The starting design is a 121-residue nanobody set against an EthD domain-containing protein from leotiomyceta.

Target sequence: MATVILQYPVGHDFDIEYYVKTHLPIADKVWGPEGLKSWEVIKLGGESPYQIYTVLKWESAAAFQKAAVSEGAKVVQDDVKNFTTAAPVLVFGEAVGAS

Starting nanobody: QVQLVESGGGLVQPGGSLRLSCAASGRGFSRYGMNWVRQPPGKGLEWVSGIFAGNGFTTYADSVEGRFTIIRDNDKKMVYLQMTSLKTEDTAVYYCAKGFFFGPDPGNPYEGQGTQVTVSS

Residues are numbered sequentially along each chain, with no antibody scheme. The nanobody's Trp47, Phe52, Phe57 and Thr59 lie along the target helix spanning Ala61 to Val69, and both phenylalanines also reach target Phe92 on a strand. In the nanobody's CDR3 loop, Phe100 rests against target Trp31, Ala68, Ala73 and Gln77, while Phe102 meets target Leu6, Trp31, Leu56 and Phe64.

All structures and effects on binding here are computed estimates, not measurements. Each variant is compared with the reference, the best design up to that point.

## Variant 1: F57V

Q: Does F57V weaken or strengthen predicted binding?

A: Neither; it's about steady. In CDR2, valine keeps the ring's contact with target Phe92 but loses target Ala61, which suggests the ring is dispensable. The reference stays.

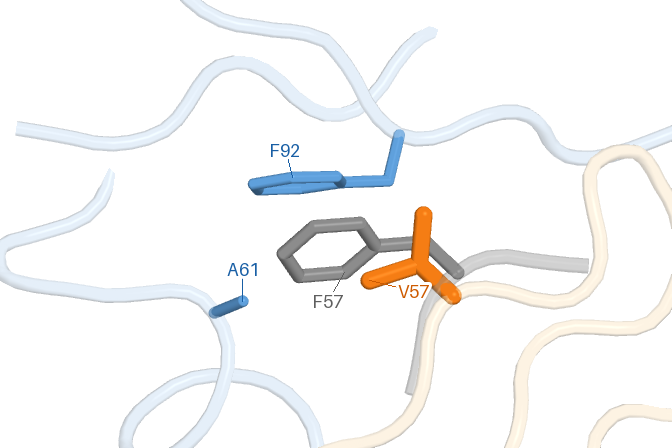
F57V, with the old side chain in gray, the new one in orange, and target Ala61 and Phe92 in blue. These views use one predicted model apiece and draw its polar contacts as dashes; the text counts only contacts that most of the models share.

## Variant 2: F57R/F100A

Q: Does modelled binding rise after F57R/F100A?

A: Yes, it rises, and this becomes the reference. Arg57 stays against target Phe92 and adds a salt bridge to target Glu94. Ala100 trades the ring's contacts for target Phe64, and Gly103 loses its backbone hydrogen bond to target Gln77. The charge pair or a less crowded CDR3 could explain the gain, but the swaps come together.

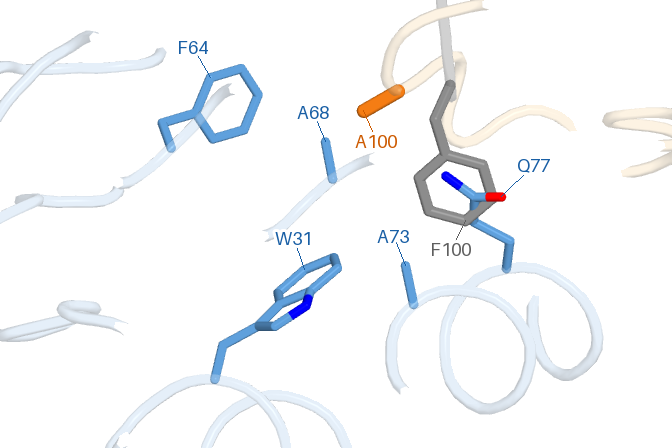
F100A among target Trp31, Phe64, Ala68, Ala73 and Gln77.

## Variant 3: F52M/R57V

Q: Is F52M/R57V expected to raise binding?

A: It isn't; binding is roughly flat in the model. In CDR2, Met52 keeps target Phe64, Gln65 and Phe92 but lets go of Ala61. Val57 gives up the salt bridge, so either that bridge matters little or methionine compensates. The reference is unchanged.

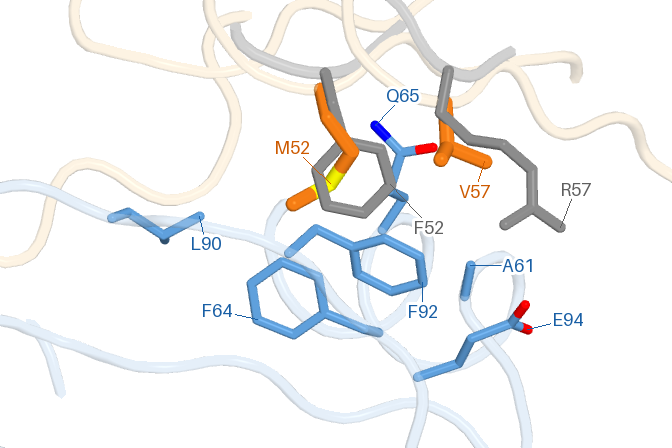
F52M/R57V with target Ala61, Phe64, Gln65, Phe92 and Glu94.

## Variant 4: R57V/F101D/P109L

Q: Is the R57V/F101D/P109L variant a weaker or stronger partner?

A: Stronger, by prediction, and all three swaps enter the reference. Val57 has no lasting contact. In CDR3, Phe101's packing against target Ala87 gives way to hydrogen bonds from Asp101's backbone and side chain to target Gln77, whose amide suits a carboxylate. Leu109 reaches target Val69, where proline had no settled partner.

The backbones of nanobody Phe102 and Gly103 also bond to target Gln77, and that of Ala100 to target Ala68. The loop seems better seated, though no single swap can claim the credit.

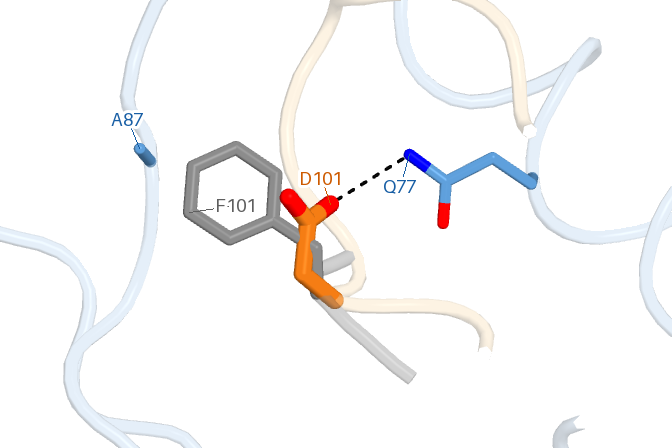
F101D beside target Gln77 and Ala87.

## Variant 5: G50V

Q: Could G50V be a favourable change for binding?

A: No, it is predicted to be very unfavourable, and is dropped. Gly50, at the base of CDR2, only grazes target Gln65. Valine presses against it, while nanobody Trp47 loses target Lys66 and nanobody Thr59 loses target Ala62. A side chain here probably props the helix away.

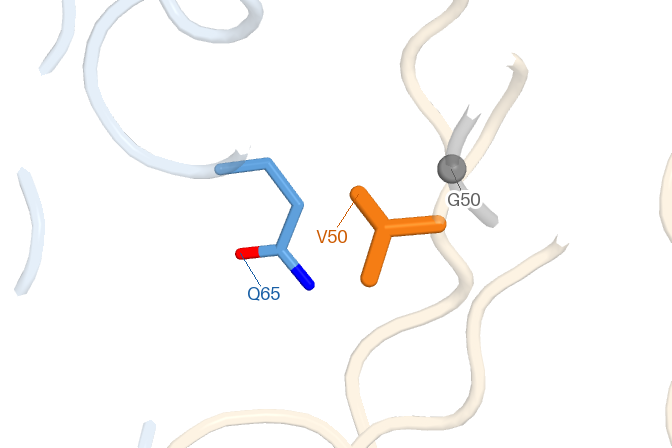
G50V next to target Gln65.

## Variant 6: G50N/G103M/Y110N

Q: Does G50N/G103M/Y110N weaken or strengthen computed binding?

A: It weakens it greatly, so the reference stands. The model cannot place this variant reliably, leaving its contacts unknown. Gly50 and Gly103, near target Gln65 and Gln77 respectively, both gain bulk, and Tyr110, which hydrogen-bonds to the backbone of target Val69, is replaced. Any of these could be responsible.

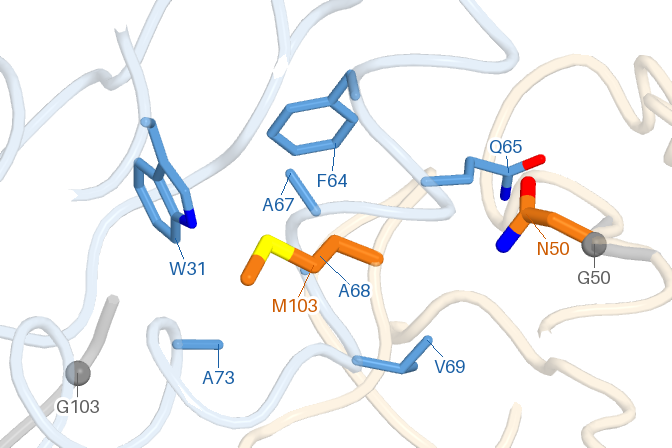
G103M and G50N laid onto the earlier design's pose, with target Trp31, Phe64, Gln65, Ala68 and Val69.

## Variant 7: A100F/P106G

Q: Does predicted binding rise after A100F/P106G?

A: No, it falls, and neither swap is kept. Phe100 spreads across target Trp31, Ala68, Ala73 and Gln77 but lacks alanine's backbone bond to Ala68. Other CDR3 backbone bonds to target Gln77 and Tyr8 also go. Position 106 stays marginal either way. The added packing apparently fails to repay the lost bonds.

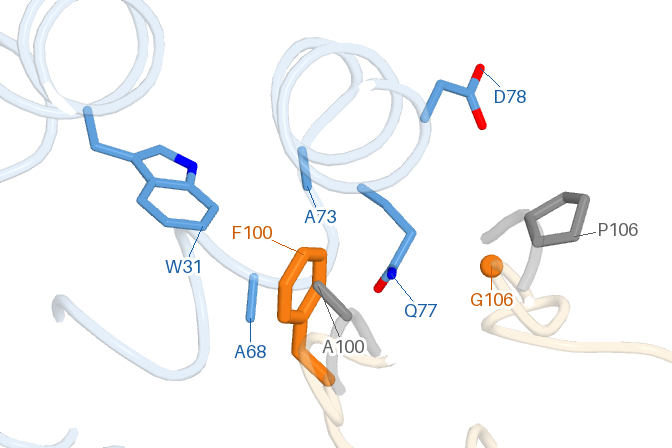
A100F/P106G with target Trp31, Ala68, Ala73, Gln77 and Asp78.

## Variant 8: A100F

Q: Does A100F alone raise modelled binding?

A: It doesn't; it lowers it, so Ala100 stays. The ring touches target Trp31, Ala68, Val76 and Gln77, and the backbone bond to Ala68 survives this time. Nanobody Asp101 again loses its backbone bond to target Gln77, suggesting that bulk here unsettles the neighbouring loop.

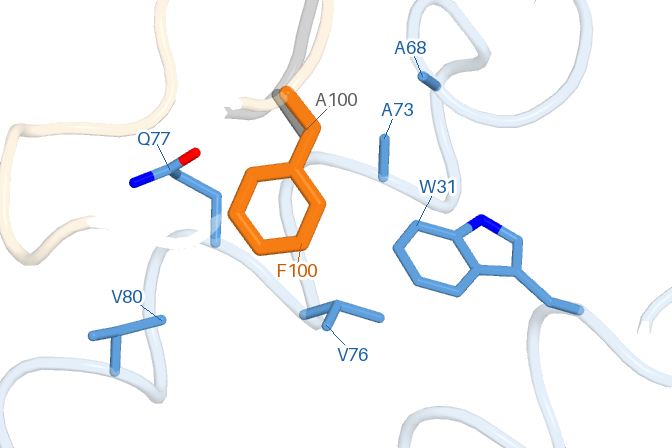
A100F among target Trp31, Ala68, Val76 and Gln77.

## Variant 9: P104R

Q: Is the P104R variant a weaker or stronger partner?

A: Apparently neither, in the model. Pro104, in mid-CDR3, lies against target Thr85 and Ala87. Arginine keeps target Thr85, leans on target Lys81 and hydrogen-bonds to its backbone, but nanobody Phe102 loses its bond to target Tyr8. Gain and loss may cancel, and proline remains.

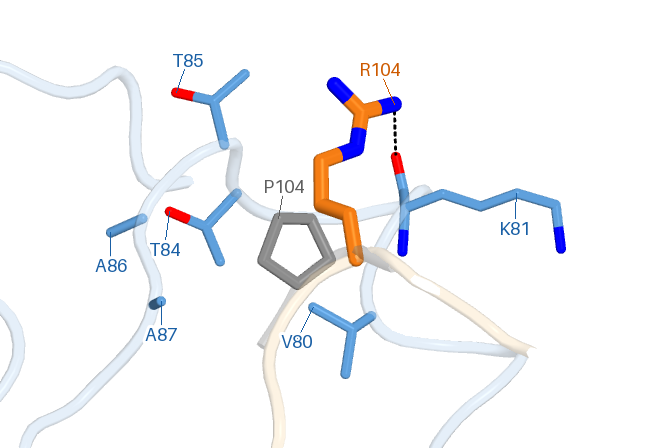
P104R near target Lys81, Thr85 and Ala87.

## Variant 10: G50F

Q: Would you call G50F a favourable change?

A: No, predicted binding is far weaker, and glycine stays. The ring makes firm contact with target Gln65, but nanobody Phe52 comes off target Phe64 and Gln65, and nanobody Thr59 off target Ala61. As with valine, filling this space seems to displace the neighbours.

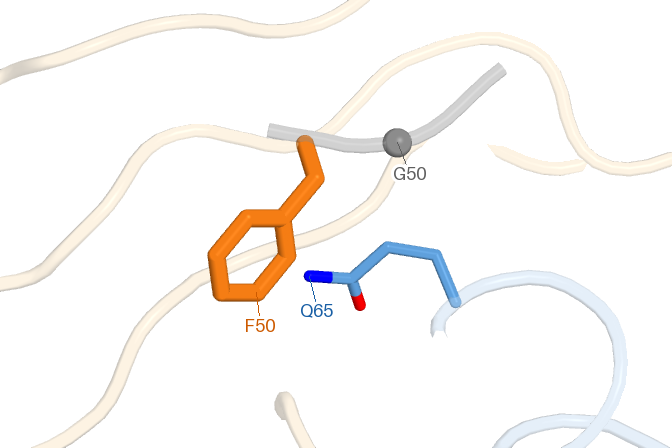
G50F beside target Gln65.

## Variant 11: A100F/L109P

Q: Does A100F/L109P weaken or strengthen expected binding?

A: It weakens it, and the reference holds. Phe100 again gains broad packing, including target Trp31, but loses the backbone bond to target Ala68. Pro109 gives up target Val69. Nanobody Asp101 no longer bonds to target Gln77, nor Phe102 to target Tyr8, which again points to a disturbed loop.

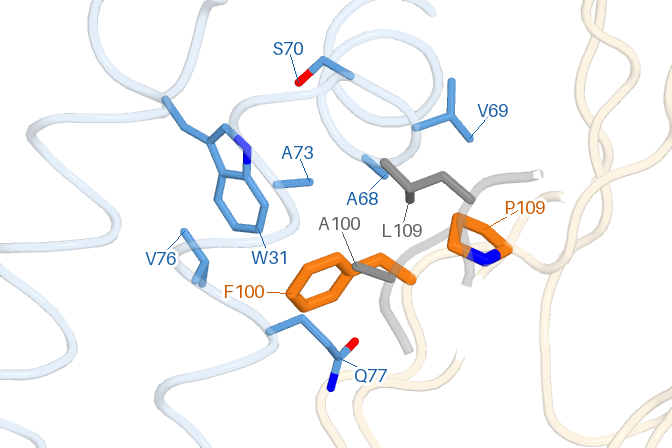
A100F/L109P with target Trp31, Ala68, Val69, Ala73, Val76 and Gln77.

## Variant 12: T59V/L109V

Q: Does computed binding rise after T59V/L109V?

A: No, it stays about flat, and the reference is unchanged. Just past CDR2, Val59 mimics threonine's shape and touches the same target Ala61, Ala62 and Gln65. Val109 still meets target Val69. Both sites seem to accept a conservative swap.

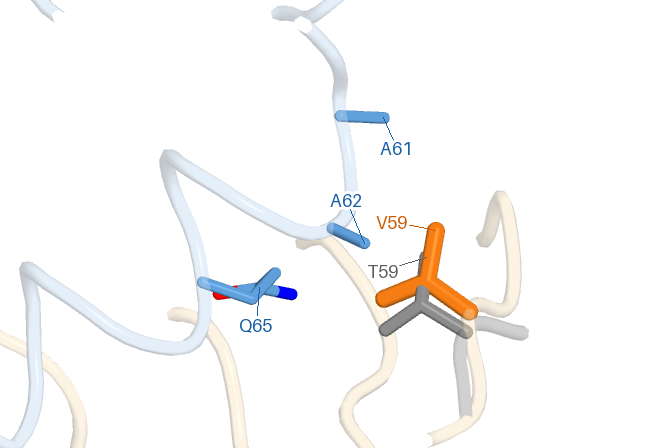
T59V against target Ala61, Ala62 and Gln65.

## Variant 13: F52M

Q: Does F52M alone raise predicted binding?

A: It does, and Met52 joins the reference. It touches target Phe64, Gln65 and Phe92 just as phenylalanine does, while nanobody Trp47 loses target Gln65, so the contacts don't explain the gain. A flexible chain may fit better between the target's rings. The neutral result in variant 3 involves a second swap and a different CDR3.

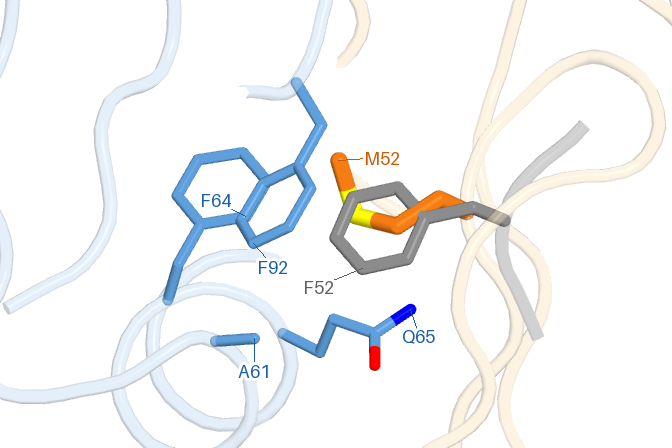
F52M with target Ala61, Phe64, Gln65 and Phe92.

## Variant 14: A100L/P106G/L109P

Q: Is the A100L/P106G/L109P variant a weaker or stronger partner?

A: Weaker, the prediction says, so it is set aside. Leu100 packs much like phenylalanine and lacks the backbone bond to target Ala68. Gly106 remains peripheral and Pro109 keeps target Val69, but CDR3 sheds backbone bonds to target Tyr8, Lys74 and Gln77. Bulk at 100 is a plausible cause, though not isolated here.

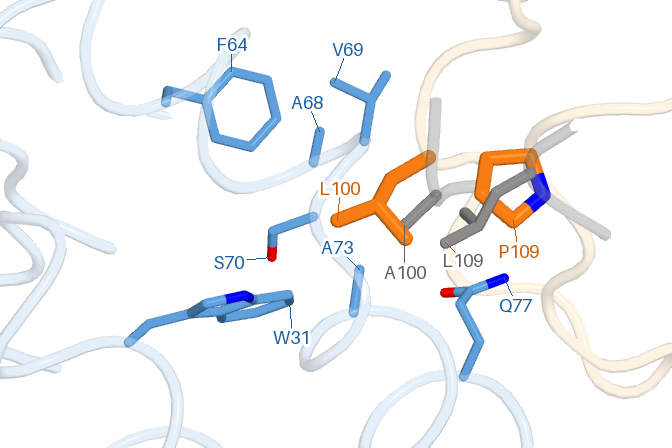
A100L and L109P with target Trp31, Ala68, Val69, Ala73 and Gln77.

## Variant 15: D101Q/F102Y

Q: Might D101Q/F102Y be favourable for binding?

A: No, it is computed to be strongly unfavourable, and is discarded. Gln101 keeps the backbone bond to target Gln77 but not the side-chain one. Tyr102 loses target Phe64 and the bond to target Tyr8, while nanobody Gly107 releases target Lys74 and Asp78. A hydroxyl may sit poorly in this greasy pocket, though losing aspartate could matter as much.

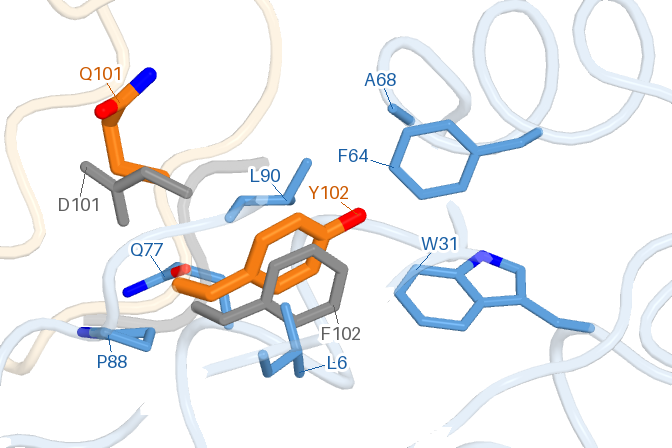
D101Q/F102Y among target Leu6, Trp31, Phe64, Gln77, Pro88 and Leu90.

## Variant 16: N35H/G99R

Q: Does N35H/G99R weaken or strengthen modelled binding?

A: It weakens it sharply, and neither swap is kept. His35, just after CDR1, adds target Gln65 to the existing contact with Val69. Gly99 only skims target Ala68 and Val69, whereas arginine pushes against target Phe64 and Ala68. Nanobody Ala100 stops packing against target Ala68, and Phe102 loses target Leu6 and Tyr8. Crowding at the start of CDR3 seems likely.

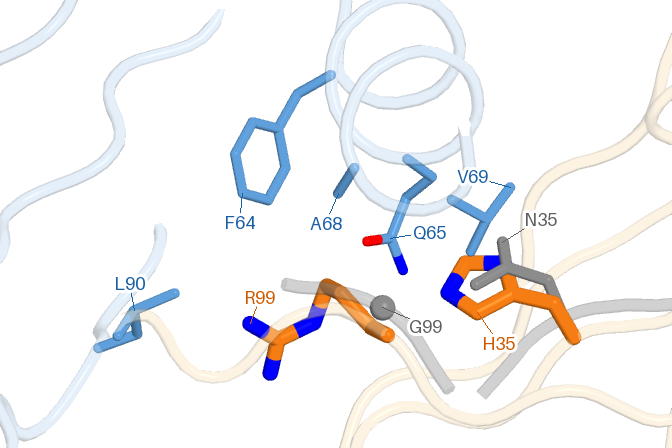
N35H/G99R with target Phe64, Gln65, Ala68 and Val69.

## Variant 17: T59Y

Q: Is binding expected to rise after T59Y?

A: No, it is expected to fall steeply, so threonine stays. Tyrosine still touches target Ala61 and Gln65 but loses Ala62 and the hydrogen bond to Gln65. Since valine is tolerated in variant 12 without a hydroxyl, size is the likelier problem.

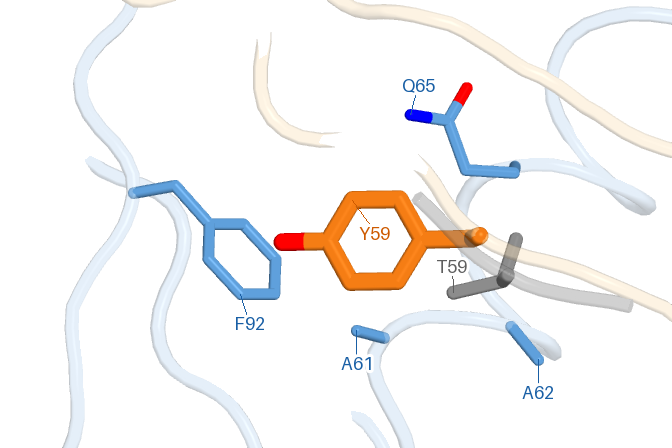
T59Y beside target Ala61, Ala62, Gln65 and Phe92.

## Variant 18: V57E/P106G/L109P

Q: Does V57E/P106G/L109P raise predicted binding?

A: It doesn't; binding is about level, and the reference stays. Positions 57 and 106 hardly reach the target before or after, and Pro109 keeps target Val69. Nanobody Asp105 and Gly107 lose backbone bonds to target Gln77 and Lys74 at little apparent cost. Variant 14 shares P106G/L109P, which makes A100L the likely culprit there.

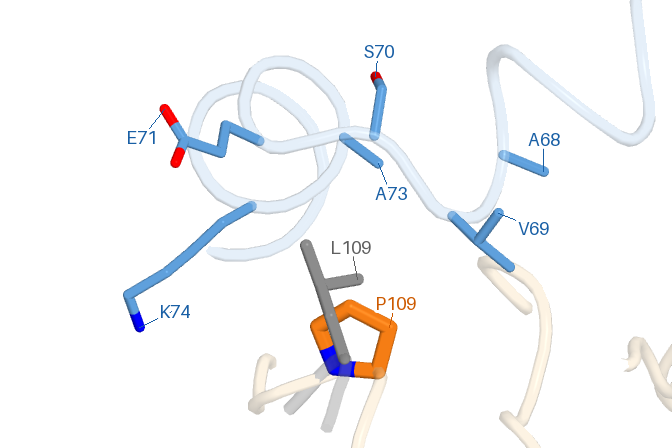
L109P near target Ala68, Val69, Ser70 and Lys74.

## The best design

The best design is variant 13, which carries F52M/F57V/F100A/F101D/P109L relative to the start. It is predicted to bind far better than the starting nanobody, with moderate confidence in the modelled interface.

Final nanobody: QVQLVESGGGLVQPGGSLRLSCAASGRGFSRYGMNWVRQPPGKGLEWVSGIMAGNGVTTYADSVEGRFTIIRDNDKKMVYLQMTSLKTEDTAVYYCAKGADFGPDPGNLYEGQGTQVTVSS

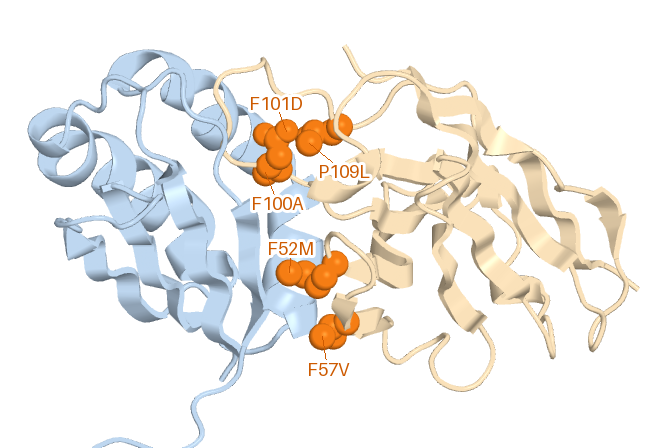
The final complex, with the target in pale blue, the nanobody in pale orange and the side chains that differ from the start as orange spheres.

## What this target wants

The predictions favour a CDR3 that combines a hydrophobic anchor with hydrogen bonds. Nanobody Phe102 sits among target Leu6, Trp31, Phe64, Pro88 and Leu90. Nanobody Asp101 and the nearby backbone gather around target Gln77, while a small Ala100 bonds backbone to backbone with target Ala68.

Elsewhere on the nanobody, they favour methionine at 52 against target Phe64 and Phe92, a compact threonine or valine at 59, and a modest aliphatic residue at 109 beside target Val69. Positions 57, 104 and 106 look more forgiving.

They mostly disfavour bulk where the nanobody lies close to the target helix. That means keeping Gly50, probably Gly99 too, and avoiding large side chains at 59 and 100. The pair D101Q/F102Y is also best avoided. On this surface, a bigger side chain often gains contacts of its own while its neighbours lose theirs.